The target is a thioredoxin-like protein from Rubritalea: MNIIKKLSITLFALLAFSGISLAGDGWMTNIEQALAKAKTSKKPVMVEFTGSDWCPPCIRMHKQVFSKDEFLKKASKGFILVKIDIPNGNKDLRAKNEPVLQKHKVRGVPTVIVFSPEGTELDRFTASSYPDVKSFLAKLKESLKS

The starting antibody Fv, numbered sequentially along each chain: VH: QVQLQQSDAELVKPGASVKISCKASGYTLTQSLVHWAKQKPEQGLEWIGYIIADNGSTKYNEKFKGKATLTADKSSSTAYMQLNSLTSEDSAVYFCKRSTRSHWGQGTTLTVSS VL: DIQMTQSPASLSVSVGETVTITCRASENIDNFLAWYQQKQGKSPQLLVYAASFLEDGVPSRFSGSGSGTQYSLKINSLQSEDFGSYYCQHILKLPYTFGGGTRLEIK

Predicted complex (target, then binder):
Amino acid sequence: MNIIKKLSITLFALLAFSGISLAGDGWMTNIEQALAKAKTSKKPVMVEFTGSDWCPPCIRMHKQVFSKDEFLKKASKGFILVKIDIPNGNKDLRAKNEPVLQKHKVRGVPTVIVFSPEGTELDRFTASSYPDVKSFLAKLKESLKS
Amino acid sequence: QVQLQQSDAELVKPGASVKISCKASGYTLTQSLVHWAKQKPEQGLEWIGYIIADNGSTKYNEKFKGKATLTADKSSSTAYMQLNSLTSEDSAVYFCKRSTRSHWGQGTTLTVSS
Amino acid sequence: DIQMTQSPASLSVSVGETVTITCRASENIDNFLAWYQQKQGKSPQLLVYAASFLEDGVPSRFSGSGSGTQYSLKINSLQSEDFGSYYCQHILKLPYTFGGGTRLEIK
Repeated sequence: MNIIKKLSITLFALLAFSGISLAGDGWMTNIEQALAKAKTSKKPVMVEFTGSDWCPPCIRMHKQVFSKDEFLKKASKGFILVKIDIPNGNKDLRAKNEPVLQKHKVRGVPTVIVFSPEGTELDRFTASSYPDVKSFLAKLKESLKS
Repeated sequence: QVQLQQSDAELVKPGASVKISCKASGYTLTQSLVHWAKQKPEQGLEWIGYIIADNGSTKYNEKFKGKATLTADKSSSTAYMQLNSLTSEDSAVYFCKRSTRSHWGQGTTLTVSS
Repeated sequence: DIQMTQSPASLSVSVGETVTITCRASENIDNFLAWYQQKQGKSPQLLVYAASFLEDGVPSRFSGSGSGTQYSLKINSLQSEDFGSYYCQHILKLPYTFGGGTRLEIK
């Protein structure tokens, strides 16, 4: 069927062209840029500190929560999302980000910090304590009670 | 189940120091920030500061820098506020509060009198 | 510092009436505002956060509204247990200042 074949090609091209989804999936990689954006957009900032290729609870959180379309859609409406990764397999990225963990006194991964739009820390927690989309979104909402 | 139990009322002389405790039960102290507030009779509340119990980091209202020192002891699940160089203006009820939830301590009355 | 001006300072009302308490911020606080209830001799209790979200367990007769610099707490059909003091607080930036309070009294 030509329509189904065209739909499949179009969907694949949209996913490949949504390789912009790496740029458009809602995750920034720089806290200072995110905080600058937060002041303008009046959104709080959620920062995930993670070890993407060696930290088992971090890998589970990626699969079960942070990569889910439901999470990305709902969380990005209310929050600017930032990922700070310290992988073993990318020494340049790790060297860039380890000082960021030190600056924010992050002692382990996966850790989440929630900042107000003005950059004040509202909450911090172990991400893997909230291992599904529903429970994680509820915890983000709680962070606004500060 | 969840409680923040503060230390008993204090009667102290001007110039002394006092350390008010806030013991958490029913949750892990490092799961939240601990905020502190001051309330004088017939007056509003003043925010003093917070401590991140997990790593000891603090933020203070500038009005209370030098007056208040916030600490936390993870092993005893207790947050502390020390008030230094006490004057009659420090007489108040002091509250601790868990962030992200509605749990407050019961308050600690401090009376500074000659 | 962001100043929070709360009004009225006190209010005398009967059970069953509807009450509105207002809080004005000296600058835009972007809905980073909480409402607390404090009964005589007790600690404050959270009623509303983020301007309009009701804390779990708070009766639906309470509601928060507002934006920018102007916020309100409304109590529909006042009950005897609602008497006490009410405070707003912003949490946009340090210091997290409180309003001066509203004492809600019977009669």

Every structure and every effect on binding here is a computed prediction, not a measurement.

## Mutant 1: H:Asn55Ser

We begin in the heavy chain's CDR-H2, where H:Asn55Ser scores below the starting design. The asparagine rests against the target's Lys105 and hydrogen-bonds to its backbone. Serine may be too short for that bond, though the mutant's placement is too uncertain to tell. We keep asparagine.

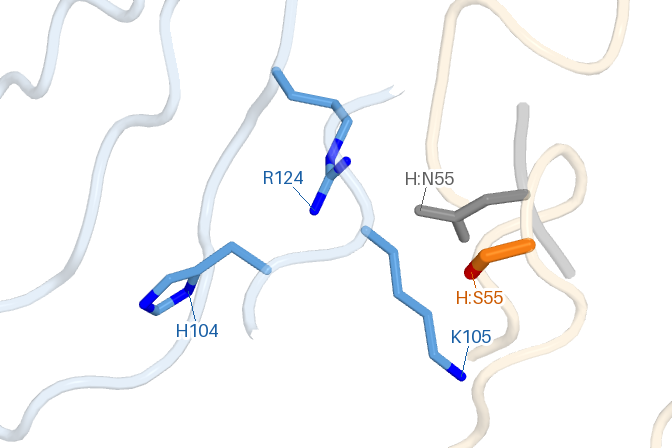
H:Asn55Ser, with the old side chain gray, the new one orange, and target residues His104, Lys105 and Arg124 blue. Here and below, any dashes link polar atoms that lie close in one sampled model; the text goes by what most predictions agree on, which may be fewer bonds.

## Mutant 2: L:Tyr96Phe

In the light chain's CDR-L3, L:Tyr96Phe scores far above the starting design. Both rings lie against the target's Thr120, so perhaps this spot simply suits a ring without a hydroxyl. Contacts also appear elsewhere: H:Leu33 meets the target's Asp123, L:Phe32 meets its Ser116, and H:Tyr50 hydrogen-bonds to its Glu121 backbone. We carry this mutation forward.

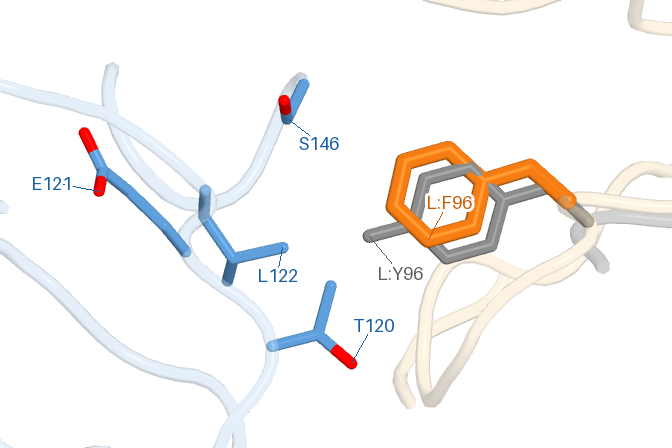
L:Tyr96Phe among target residues Thr120, Glu121, Leu122 and Ser146.

## Mutant 3: L:Leu94Gly

Two positions away, L:Leu94Gly scores far below the best design so far. Leucine sits against the target's Thr120, which glycine only grazes. H:Lys59 now reaches that threonine, but L:Phe32 loses the target's Ser116. The leucine's nonpolar surface seems to matter, and it stays.

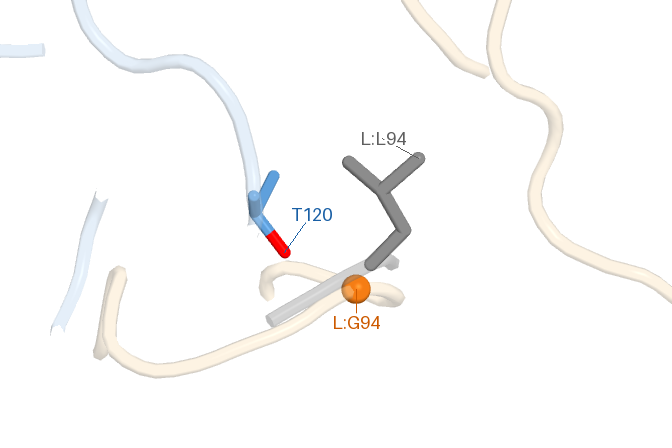
L:Leu94Gly beside the target's Thr120.

## Mutant 4: L:Ser52Thr

With L:Ser52Thr, in CDR-L2, the mutant scores about level with the best design so far. Neither residue makes lasting contact with the target, so the extra methyl presumably has little to do. We continue with serine.

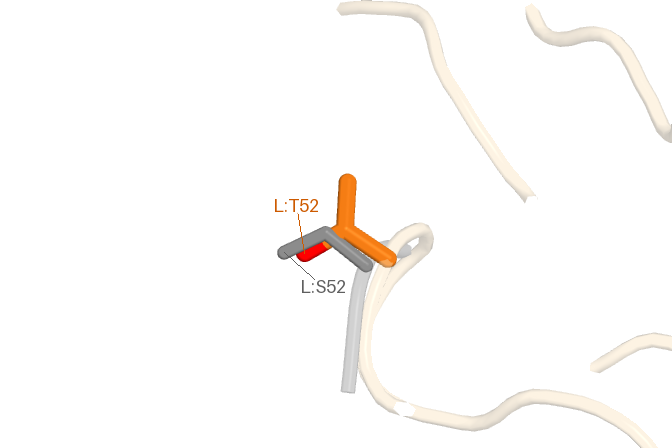
L:Ser52Thr, with no target residue near enough to draw.

## Mutant 5: L:Leu92Phe

Back in CDR-L3, L:Leu92Phe scores far below the best design so far and is dropped. Either residue hydrogen-bonds through its backbone to the target's Ser116 and leans on its Pro117 and Glu118. L:Phe32, however, loses that serine. The larger ring may disturb its neighbour, but the contacts hardly explain so large a fall.

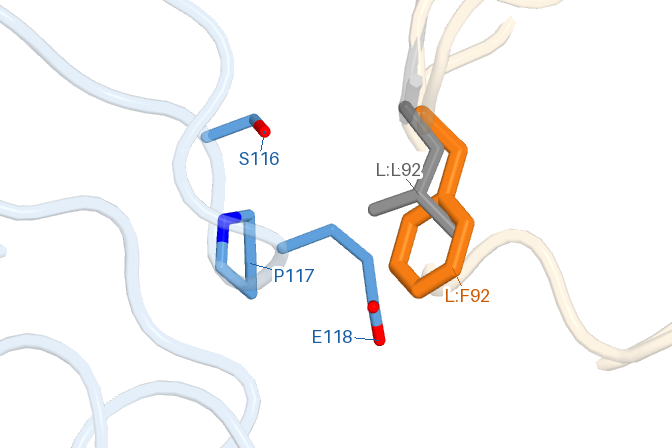
L:Leu92Phe with target residues Ser116, Pro117 and Glu118.

## Mutant 6: H:Asn55Ser

H:Asn55Ser returns, now alongside L:Phe96, and scores below the best design so far. Serine still touches the target's Lys105 but lacks the hydrogen bond to its backbone. Two neighbouring bonds also go, from H:Ser57 to that lysine and from the H:Asp54 backbone to the target's Arg107. Asparagine, which may anchor this loop, remains.

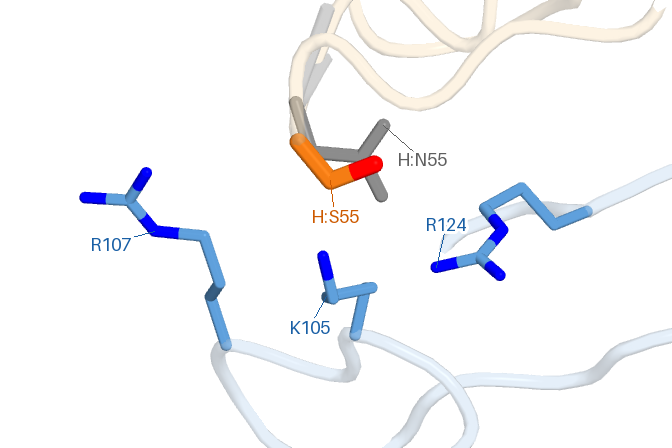
H:Asn55Ser near target residues Lys105, Arg107 and Arg124.

## Mutant 7: H:Thr100Leu

Now to CDR-H3, where H:Thr100Leu scores far below the best design so far. Threonine lies against the target's Asp123, while leucine yields no reliable arrangement of the complex. A larger, greasy side chain may fit poorly in these charged surroundings. We discard it.

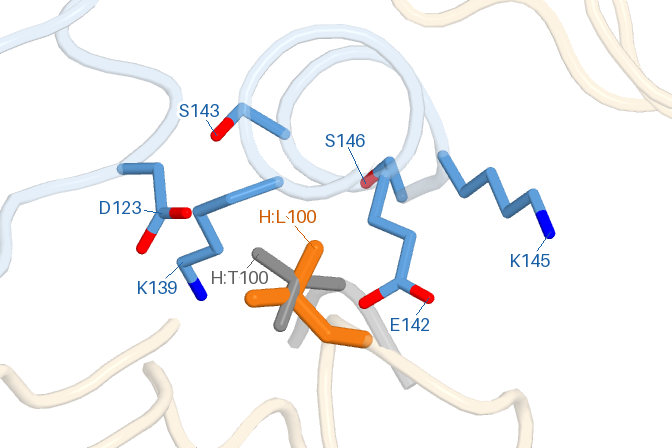
H:Thr100Leu with the target's Asp123, Lys139, Glu142 and Ser143.

## Mutant 8: H:Asn55Tyr/L:Phe32Ile/L:Leu94Val

The combination H:Asn55Tyr/L:Phe32Ile/L:Leu94Val scores far below the best design so far and is set aside. It replaces the amide bonded to the target's Lys105, the leucine on its Thr120, and a CDR-L1 ring touching its Pro44, Ser116, Pro117, Leu122 and Leu144. The new complex is too uncertain to read, and we cannot blame any one mutation.

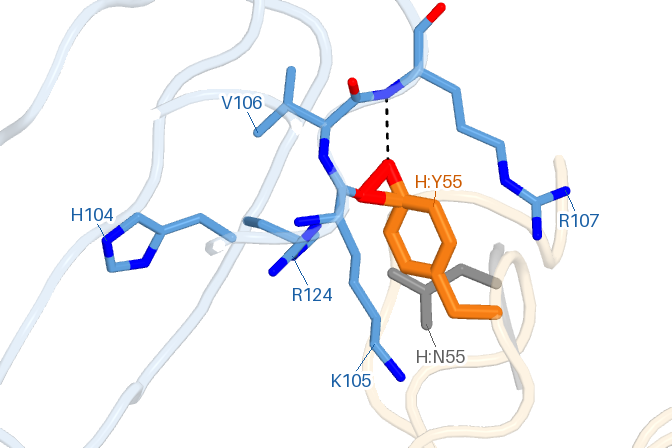
H:Asn55Tyr, one of the three mutations, near target residues His104 to Arg107 and Arg124.

## Mutant 9: H:Thr100Gly

H:Thr100Gly scores above the best design so far, and we carry it forward. Where threonine pressed on the target's Asp123, glycine only brushes that residue and the target's C-terminal stretch. H:Gln31 gains a hydrogen bond to the target's Ser129, and H:Asn55 meets its Arg107. Against that, H:Tyr50 loses its bond, and H:Arg98 approaches the target's similarly charged Lys139. Removing the side chain may let the loop settle more comfortably.

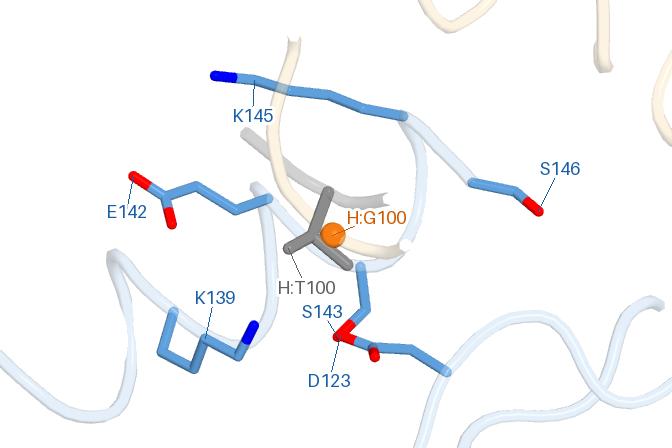
H:Thr100Gly with the target's Asp123, Lys139, Glu142, Ser143 and Ser146.

## Mutant 10: H:Thr30Gly/H:Arg101His/L:Ser52Thr

Next, H:Thr30Gly/H:Arg101His/L:Ser52Thr scores above the best design so far, and all three mutations go forward. Positions H:30 and L:52 have no stable target contact before or after. H:Arg101 formed a salt bridge with the target's Glu142, whereas histidine merely skims its Lys139 and Lys145. H:Gln31 shifts its hydrogen bond from the target's Ser129 to Thr111 and meets Arg124, while L:Ala50 reaches the target's Leu144. We cannot assign the credit, although L:Ser52Thr alone made little difference earlier.

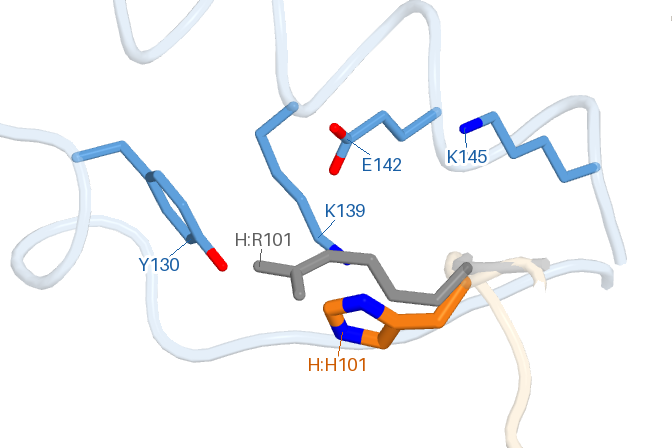
H:Arg101His, one of the three mutations, near the target's Tyr130, Lys139, Glu142 and Lys145.

## Mutant 11: H:Gly100His

H:Gly100His scores below the best design so far. Unlike glycine, histidine hydrogen-bonds to the target's Asp123 and its Glu142 and Ser146 backbones. But H:Gln31 loses its bond to the target's Thr111, and H:Leu33 comes off the target's Glu121 and Asp123. Bulk here seems to buy local contacts at the expense of CDR-H1, so glycine stays.

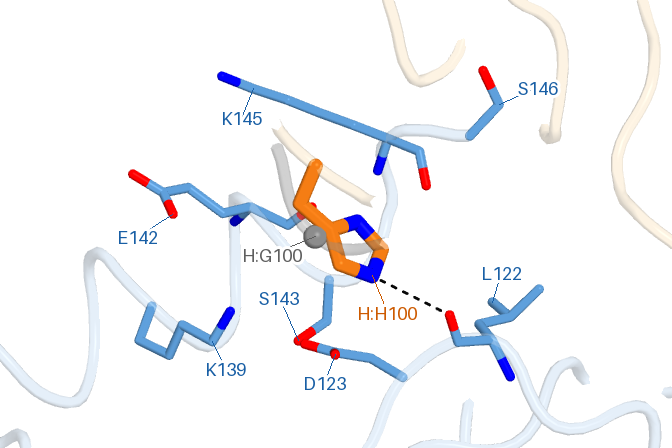
H:Gly100His among target residues including Asp123, Glu142 and Ser146.

## Mutant 12: H:Ser99Gly

Next door, H:Ser99Gly scores roughly even with the best design so far. Serine's hydrogen bond to the target's Asp123 disappears, as does the contact between H:Leu33 and the target's Glu121. New bonds from H:His101 and the H:Gly100 backbone to the target's Lys139 may compensate. We retain serine.

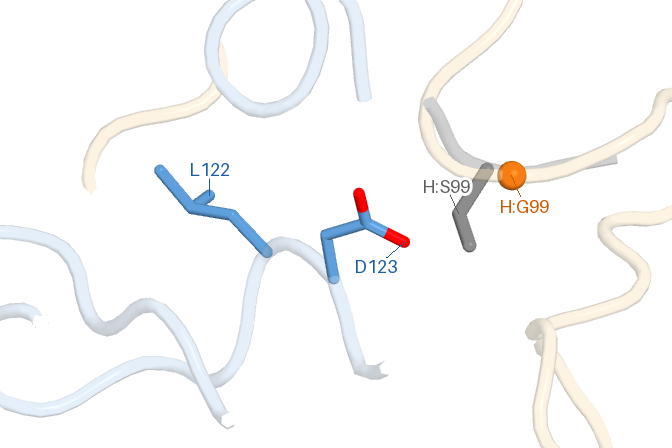
H:Ser99Gly beside the target's Leu122 and Asp123.

## Mutant 13: L:Ala50Met

In CDR-L2, L:Ala50Met scores on a par with the best design so far. Both residues touch the target's Leu144. L:Tyr49 loses that leucine, while H:Lys97 gains a hydrogen bond to the target's Lys145 backbone. It looks like an even trade, and alanine remains.

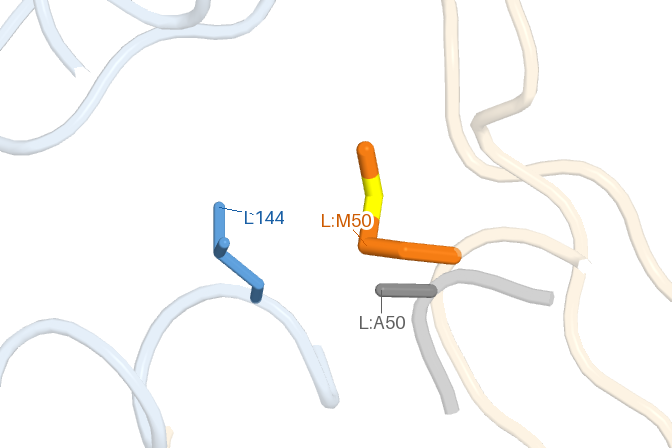
L:Ala50Met beside the target's Leu144.

## Mutant 14: H:Gln31Ser

H:Gln31Ser, in CDR-H1, scores about the same as the best design so far and is not adopted. Glutamine hydrogen-bonds to the target's Thr111 and Thr126 and rests on its Arg124, while serine just grazes the target's Arg124 and Phe125. Those bonds apparently add little, perhaps because water serves as well.

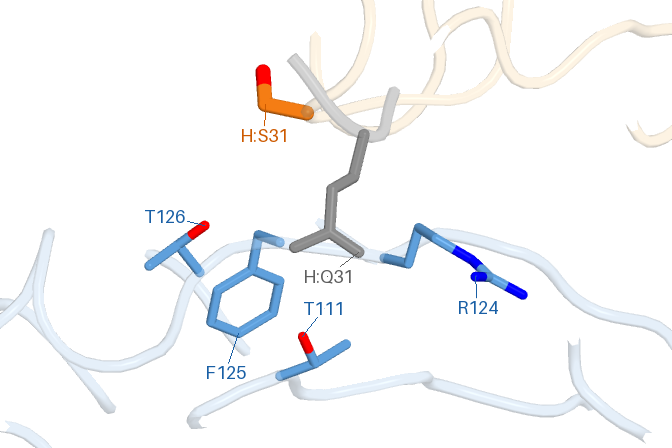
H:Gln31Ser with target residues Thr111, Arg124, Phe125 and Thr126.

## Mutant 15: H:Gln31Glu

At the same position, H:Gln31Glu also scores about level with the best design so far. Glutamate keeps the bond to the target's Thr111 and the contact with its Arg124, but loses its Thr126. The negative charge forms no salt bridge with that arginine. We keep glutamine.

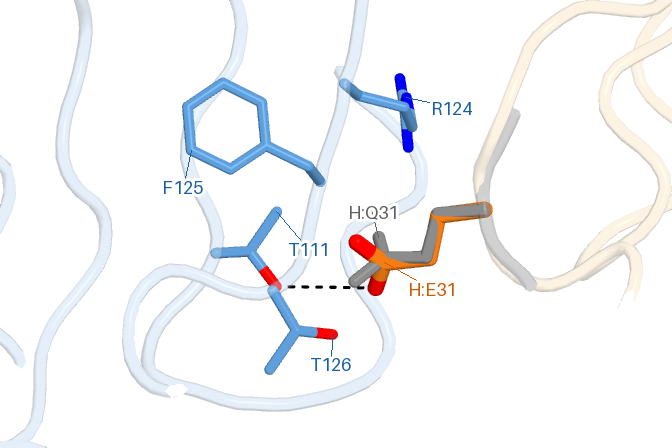
H:Gln31Glu with target residues Thr111, Arg124, Phe125 and Thr126.

## Mutant 16: H:Ser99Ile

H:Ser99Ile scores below the best design so far, so serine stays. Isoleucine touches the target's Asp123 without serine's hydrogen bond. H:Leu33 loses the target's Glu121, and L:Tyr49 and L:Ala50 both lose its Leu144. Since glycine gave up the same bond at no net cost, branched bulk is the likelier problem.

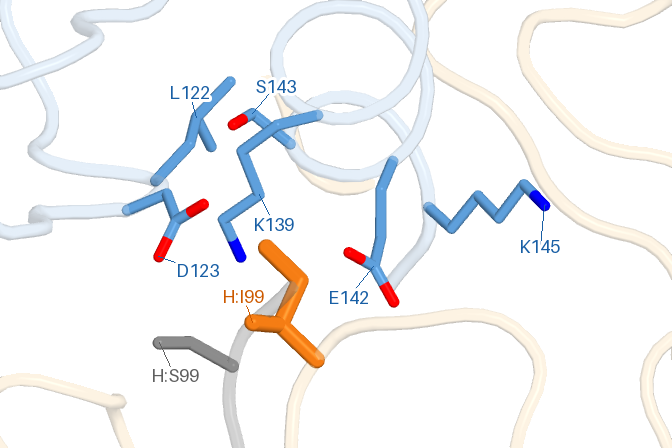
H:Ser99Ile among target residues including Leu122, Asp123 and Glu142.

## What this target wants

The overall best is mutant 10, which carries H:Thr30Gly/H:Thr100Gly/H:Arg101His/L:Ser52Thr/L:Tyr96Phe. It scores far above the start, with a confidently predicted interface.

Its sequence: VH: QVQLQQSDAELVKPGASVKISCKASGYTLGQSLVHWAKQKPEQGLEWIGYIIADNGSTKYNEKFKGKATLTADKSSSTAYMQLNSLTSEDSAVYFCKRSGHSHWGQGTTLTVSS VL: DIQMTQSPASLSVSVGETVTITCRASENIDNFLAWYQQKQGKSPQLLVYAATFLEDGVPSRFSGSGSGTQYSLKINSLQSEDFGSYYCQHILKLPFTFGGGTRLEIK

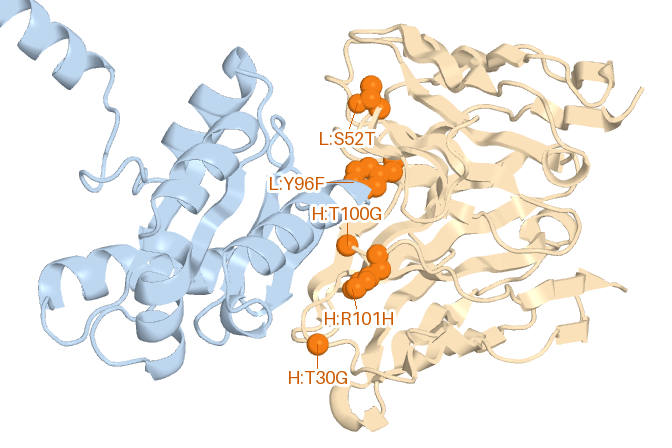
The final complex, with the target pale blue, the binder pale orange, and side chains that differ from the start as orange spheres.

The predictions favor nonpolar side chains around the target's Ser116 to Thr120: phenylalanine rather than tyrosine at L:96, and leucines at L:92 and L:94, with L:Phe32 alongside. At the target's C-terminal end, L:Tyr49 lies against the helix and L:Glu55 forms a salt bridge with its Lys145, though neither binder position was varied.

On the heavy chain, they favor asparagine at H:55, reaching the target's Lys105 backbone, and small residues facing its Asp123: serine or glycine at H:99, and glycine at H:100. Positions H:31 and L:50 tolerate the replacements tried.

For better predicted binding, avoid bulk at H:99 and H:100, phenylalanine at L:92, and trimming L:Leu94 or H:Asn55. And weigh any new hydrogen bond against what the rest of the interface gives up for it.